# Designing an antibody against the RelE toxin

The target is the addiction module toxin RelE from Candidatus Pacearchaeota, or possibly one domain of it. The binder is an antibody Fv, with VH and VL each numbered sequentially.

Target sequence: MEIKEAKELLEKYSKEDFEFGKLEKYLLNRIKATKEEVVEDLFSLKNLKFVEKQRVNKELRYALFYVYSKRKGRVYIITIRDRLRVITAYPLGRKTLSKYNKKRFKNLEIQ

Starting design: VH: EVQLVESGGGLVQPGGSLRLSCAASGFSFSDYNAHWVRQAPGKGLEWVGALHIVGITEYNSNLKSRFTISRDTSKNTVYLQMNSLRAEDTAVYYCARRSENGPKYLFHYWGQGTLVTVSS VL: DIQMTQSPSSLSASVGDRVTITCRASESVDSYLSWYQQKPGKAPKLLIYNTNKLASGVPSRFSGSGSGTDFTLTISSLQPEDFATYYCKQAKDYPYTFGQGTKVEIK

Modelled complex:
Amino acid sequence: MEIKEAKELLEKYSKEDFEFGKLEKYLLNRIKATKEEVVEDLFSLKNLKFVEKQRVNKELRYALFYVYSKRKGRVYIITIRDRLRVITAYPLGRKTLSKYNKKRFKNLEIQ
Amino acid sequence: EVQLVESGGGLVQPGGSLRLSCAASGFSFSDYNAHWVRQAPGKGLEWVGALHIVGITEYNSNLKSRFTISRDTSKNTVYLQMNSLRAEDTAVYYCARRSENGPKYLFHYWGQGTLVTVSS
Amino acid sequence: DIQMTQSPSSLSASVGDRVTITCRASESVDSYLSWYQQKPGKAPKLLIYNTNKLASGVPSRFSGSGSGTDFTLTISSLQPEDFATYYCKQAKDYPYTFGQGTKVEIK
């Protein structure tokens, strides 16, 4: 998915349209973030570098790839309806960050 | 000015099919989720389903197998395809949209409705 | 599916009366609760959203309260234009569901 197109879609959602799933505390601990930090990432779209559409059991999901530094990144997996729901989140692995840093992702937009 | 105009209602026999239209002006359905709500004569409101800007639909559990929501963005119109119609589907059908500056689940703008009558 | 139960189904009241309508959800809907007013032959009109927030242009005599499963719409001093049917709606989960309605009639 082109990053400009993804940002235009996500900008249509406000902070009150955002929700976490049932595993909020678990996911926040896994990515070592506060809820406020996640909400700011998703709303500001700062550091969003790549977006991938995924179909899981015919459900459309969006993988939002955030890169903060050479060694730090996150993925948010979301669904988009009336609300923007975080399904899961995890830190980017070293292999994925290496691919991004070496510009080896096809269609990856570089800051 | 935001307007929603439903059309395509009428009399249909049980087992028949009908397609309703919701034509929009003053905004684009590429930017706003669309909802269908129905009301049987003398009865309450019942949510039928939604078409989201990402193209994903959601339906009332009881209607999922018979009703389909779609859109044609070139005509700025959302459709409700109703199949295998039953007497209990007799209702005024409304389309609805949220306000510009509120939660997306709100039904701020409504059309005038179109009457569907399912009768032998 | 989340069931929404309104109470009462109908009531009679005079101009100036305080009117209270309740809505109970079969499971928590957090704050995703809205209230709509409908007059005969007309589409519904949004009154209250997020449990207690007034929609634009709605008079301040309307108020909402509650949380989770129990919600209340209050009209502090009933006016002639308030004779209508009122519906709550939850938007916590799909399918969205309405209460069965409360008809407010002239005594």

The site on RelE spans helical residues Leu9, Lys12, Glu16 and Asp17, strand residues Glu19, Leu60, Tyr62, Ile80 and Arg85, and loop residues Tyr13, Arg81, Asp82 and Arg83. Below, binder residues carry a VH or VL label, and all others are the target's.

All structures and outcomes here are computed predictions, plausible but unchecked by experiment. Each mutant is compared with the baseline, the best design so far.

## 1. VL Y94F

If we introduce VL Y94F in CDR-L3, should we expect the binder to improve? No, expect a decline. VL Tyr94 rests against Arg81 and hydrogen-bonds to the Asp82 backbone. Phenylalanine keeps the ring contact but lacks the hydroxyl, so the lost bond probably explains the cost.

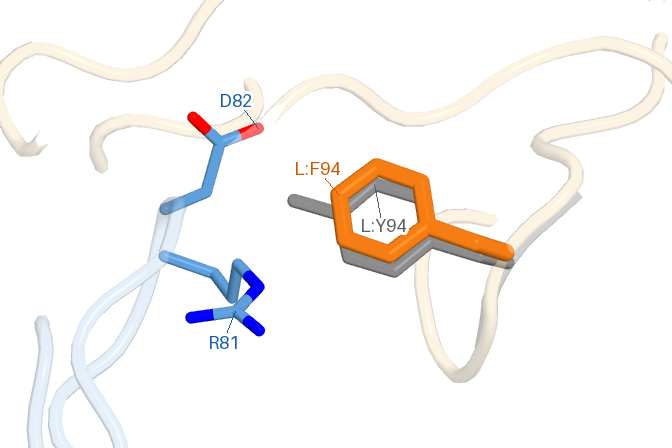
VL Y94F beside Arg81 and Asp82, with the old side chain gray, the new one orange and target residues blue. The close-ups each come from a single predicted structure, whose polar contacts are dashed; some don't hold up in repeat predictions, and the text doesn't count them.

## 2. VH I56V

Will VH I56V in CDR-H2 let the binder engage the target more strongly? Yes, the prediction is for stronger binding. Valine is one carbon smaller and touches Leu60 and Arg81 just as isoleucine does, so the contacts do not explain the gain. This mutant becomes the baseline.

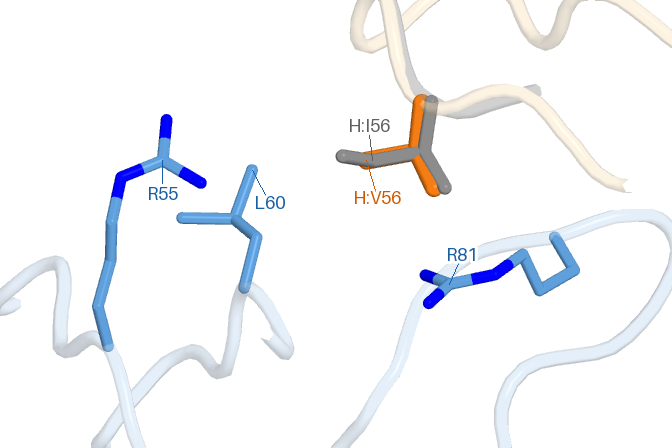
VH I56V with Arg55, Leu60 and Arg81.

## 3. VH V54Y

What is the expected affinity change for the VH V54Y mutant? A decrease. In CDR-H2, VH Val54 nestles against Leu9, Tyr62 and Ile80. Tyrosine gains a hydrogen bond to the Ile80 backbone but loses Tyr62.

Elsewhere, VL Tyr32 reaches Glu19 and VH Tyr105 reaches Asp82, while VH Val56 leaves Arg81. The VH Lys104 backbone bond to Asp17 and the VL Tyr94 bond to the Asp82 backbone also break. The bulky ring may shift the whole fit.

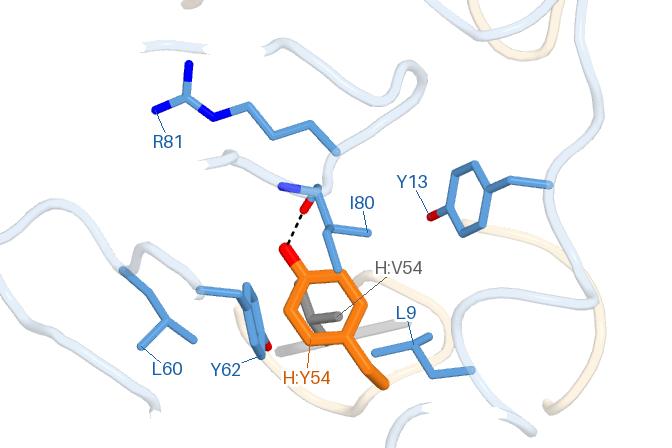
VH V54Y among Leu9, Tyr13, Leu60, Tyr62, Ile80 and Arg81.

## 4. VL Y96M

Should we expect VL Y96M in CDR-L3 to improve the binder? No, expect a steep decline. VL Tyr96 hydrogen-bonds to Asp82, which methionine only grazes. New bonds from VL Tyr32 to Glu19 and VL Tyr94 to Asp82 do not compensate, suggesting that the carboxylate needs a well-placed donor here.

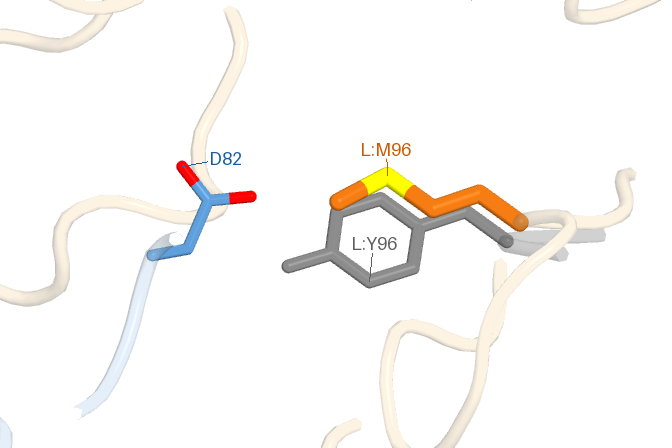
VL Y96M near Asp82.

## 5. VH E58P

Will VH E58P in CDR-H2 strengthen the binder's hold? No, it is predicted to bind far less strongly. VH Glu58 forms a salt bridge with Arg81, whereas proline makes no lasting contact. VH Ile53 also loses Tyr13, VH Val56 loses Arg81, and VL Tyr94 loses its Asp82 backbone bond. Both the missing charge and proline's constraint on the backbone may contribute.

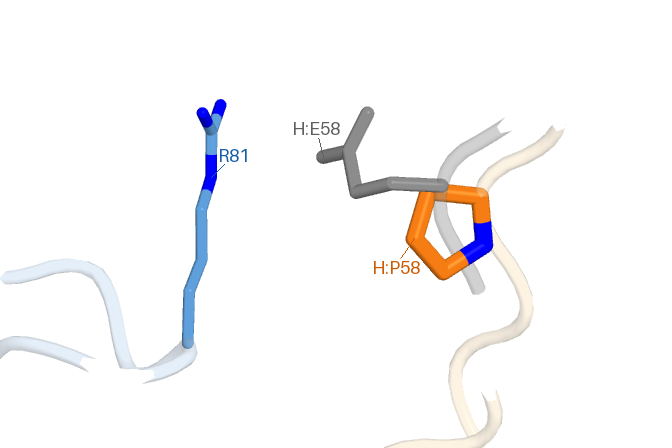
VH E58P near Arg81.

## 6. VH H52F

What affinity change is expected from VH H52F in CDR-H2? An increase. Histidine lies against Arg81, while phenylalanine touches both Arg81 and Asp82, although VH Val56 loses its Arg81 contact. The larger, less polar ring plausibly covers this loop better. The substitution joins VH I56V in the baseline.

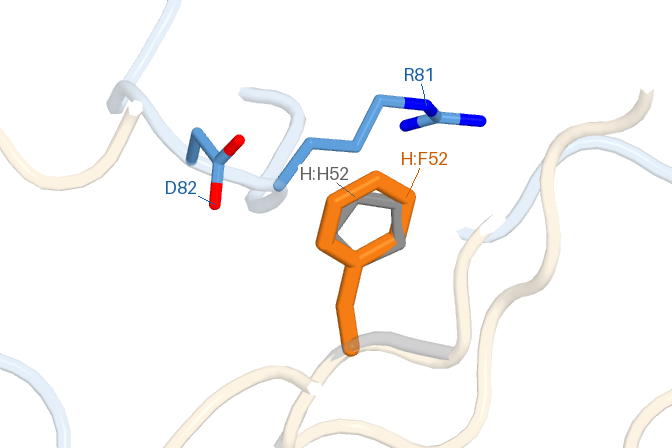
VH H52F beside Arg81 and Asp82.

## 7. VL K53R

If we introduce VL K53R in CDR-L2, should the binder improve? No, expect no meaningful change. Neither side chain makes a persistent contact with RelE, and the positive charge is conserved. The baseline keeps lysine.

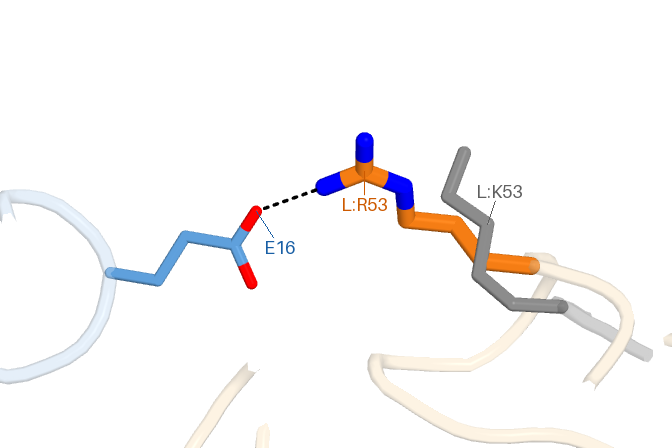
VL K53R with Glu16.

## 8. VH D31N

Will VH D31N in CDR-H1 let the binder engage more strongly? No, about as strongly, according to the prediction. The salt bridge from VH Asp31 to Lys12 becomes a neutral hydrogen bond. A polar partner seems sufficient for this lysine, and the baseline is unchanged.

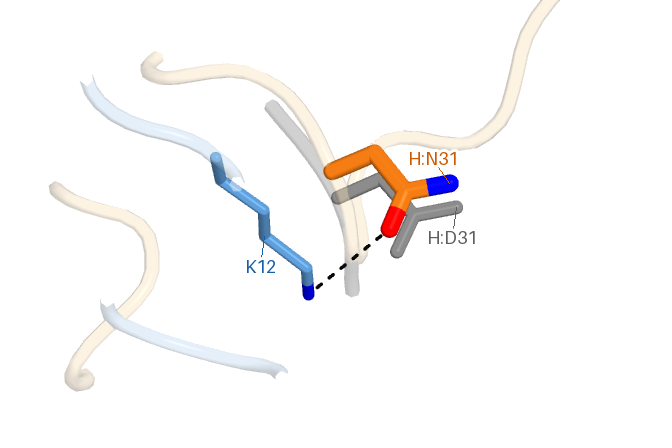
VH D31N beside Lys12.

## 9. VH Y32F

What is the expected affinity change for the VH Y32F mutant? None to speak of. This CDR-H1 position has no stable contact with RelE before or after. Unlike the hydroxyl of VL Tyr94, this one has no target bond to lose. The baseline retains tyrosine.

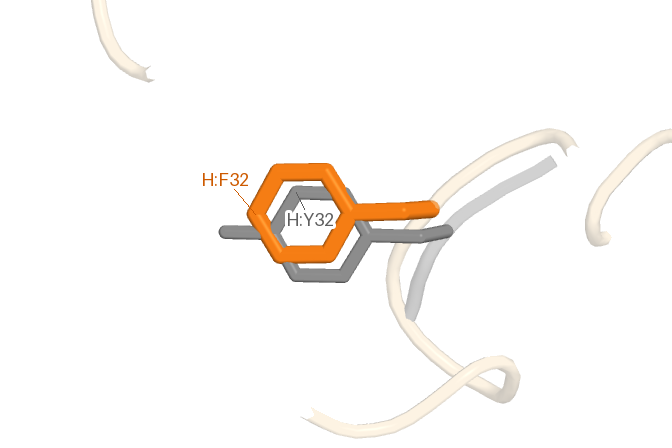
VH Y32F, with no target residue close enough to be drawn.

## 10. VH F52L

Should we expect an improvement from VH F52L in CDR-H2? No, expect a large decline. Leucine keeps the Arg81 contact but loses Asp82, and VH Glu58 no longer lies as snugly against Arg81. VL Tyr94 switches its bond from the Asp82 backbone to the side chain, and VL Tyr32 gains a bond to Glu19.

Hydrophobicity alone appears insufficient. A flat ring, which histidine also offers, probably fits better against the arginine.

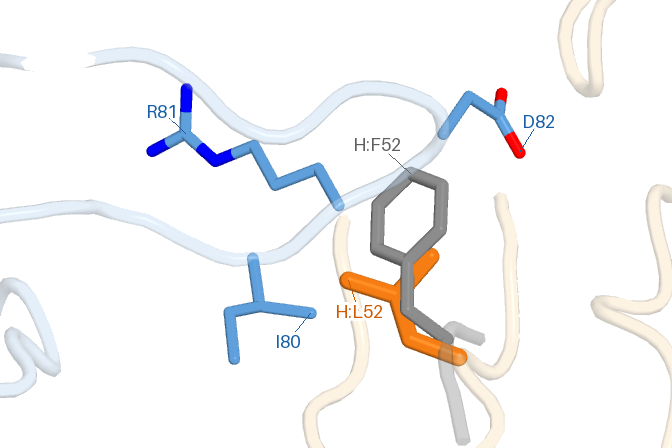
VH F52L with Ile80, Arg81 and Asp82.

## 11. VL D93E

Will VL D93E in CDR-L3 tighten binding? No, the modelled strength stays about the same. VL Asp93 forms a salt bridge with Arg85, which the longer glutamate does not maintain. That bridge apparently contributes little. The baseline keeps aspartate.

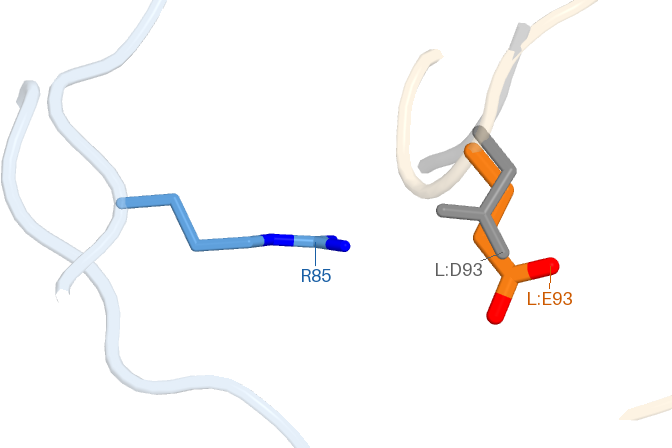
VL D93E near Arg85.

## 12. VL Y94L

What affinity change should we expect for VL Y94L in CDR-L3? A decrease. Leucine gives up both tyrosine's contact with Arg81 and its bond to the Asp82 backbone. VH Val56 regains Arg81, while VH Glu58 loses its close packing there. Both replacements for VL Tyr94 lack the hydroxyl, which again points to that bond.

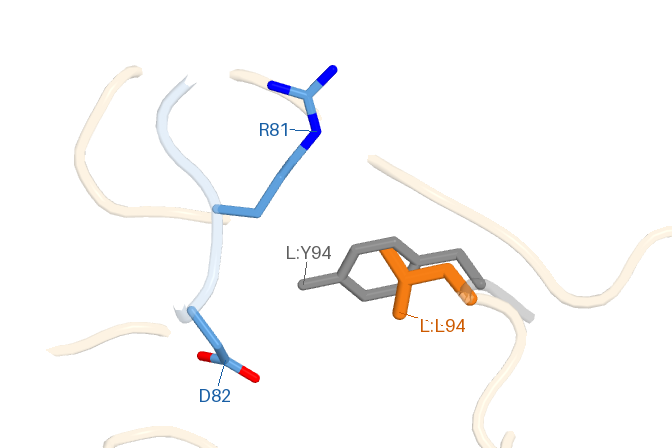
VL Y94L near Arg81 and Asp82.

## 13. VH F52R

If we introduce VH F52R in CDR-H2, should we expect a better binder? No, expect a sharp decline. The complex can no longer be modelled reliably, so the new contacts are unknown. Replacing the ring that covers Arg81 and Asp82 with a long, positive side chain may cause crowding and repel Arg81.

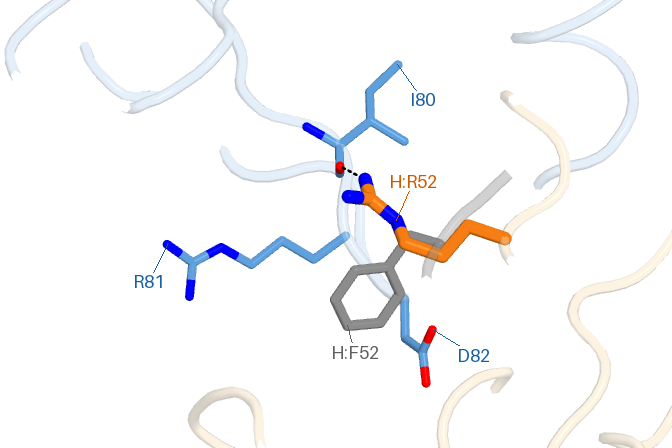
VH F52R with Ile80, Arg81 and Asp82.

## 14. VH N33D

Will VH N33D in CDR-H1 let the binder engage RelE more strongly? No, weaker binding is predicted. VH Asn33 hydrogen-bonds to the Arg81 backbone and to Asp82, while aspartate only brushes them. It lacks the amide donor and probably repels Asp82.

VH His35 also loses its Asp82 bond, and VH Pro103 leaves Glu16. VH Val56 regains Arg81, and VL Tyr94 trades the Asp82 backbone for its side chain.

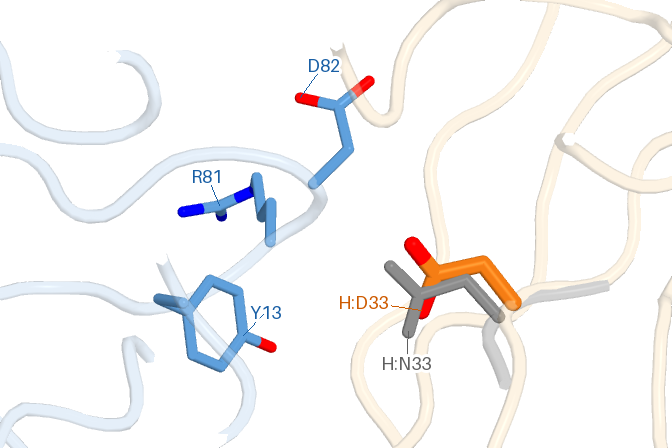
VH N33D with Tyr13, Arg81 and Asp82.

## 15. VH G102L

What is the expected affinity change for the VH G102L mutant? Essentially none. In CDR-H3, VH Gly102 only skims Glu16, and leucine finds no consistent contact. The added bulk appears tolerated but unused, so the baseline stands.

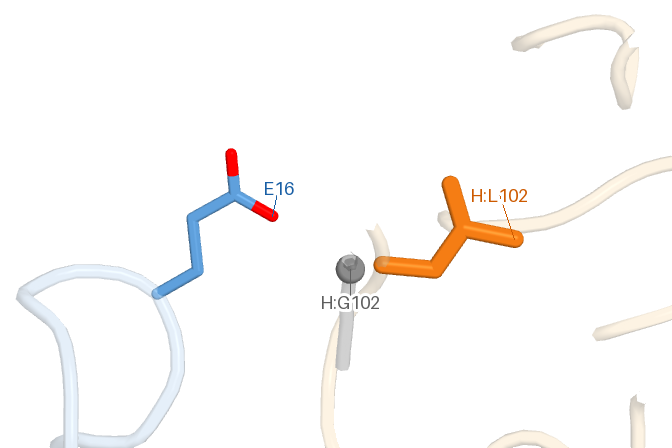
VH G102L near Glu16.

## What RelE wants from a binder

The best design carries VH I56V and VH H52F. It is predicted to bind better than the starting design, with a confidently modelled interface.

Final design: VH: EVQLVESGGGLVQPGGSLRLSCAASGFSFSDYNAHWVRQAPGKGLEWVGALFIVGVTEYNSNLKSRFTISRDTSKNTVYLQMNSLRAEDTAVYYCARRSENGPKYLFHYWGQGTLVTVSS VL: DIQMTQSPSSLSASVGDRVTITCRASESVDSYLSWYQQKPGKAPKLLIYNTNKLASGVPSRFSGSGSGTDFTLTISSLQPEDFATYYCKQAKDYPYTFGQGTKVEIK

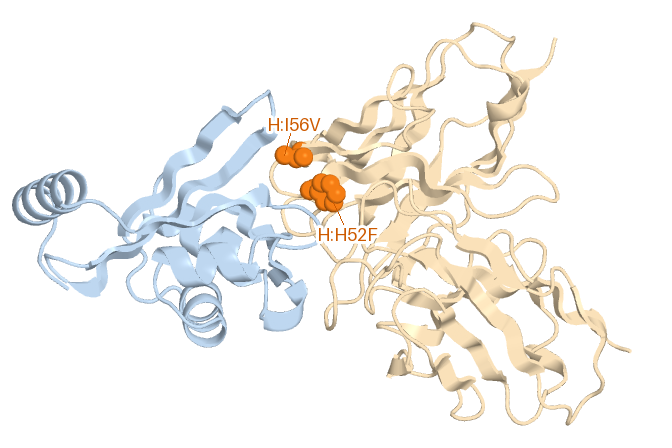
The final complex, with the target pale blue, the binder pale orange and the side chains that differ from the start as orange spheres.

The predictions favor a binder built around the target's Arg81 and Asp82. Arg81 is best served by phenylalanine at VH 52, glutamate at VH 58 and tyrosine at VL 94, whose hydroxyl reaches the Asp82 backbone. Asp82 favors hydrogen-bond donors, supplied by VH Asn33, VL Tyr96 and the untested VH His35.

Beside this loop, compact hydrophobic side chains are preferred: valine at VH 54 against Leu9, Tyr62 and Ile80, and valine at VH 56 against Leu60. VH Lys104 pairs with Asp17, and the backbones of VL Ala91 and VL Lys92 bond to Arg83, though these positions were not varied. The substitutions at VH 31, 32 and 102 and VL 53 and 93 make little predicted difference.

The predictions argue against removing donors around Asp82 or placing an acid at VH 33. They also disfavor tyrosine at VH 54, proline at VH 58, and leucine or arginine in place of the ring at VH 52.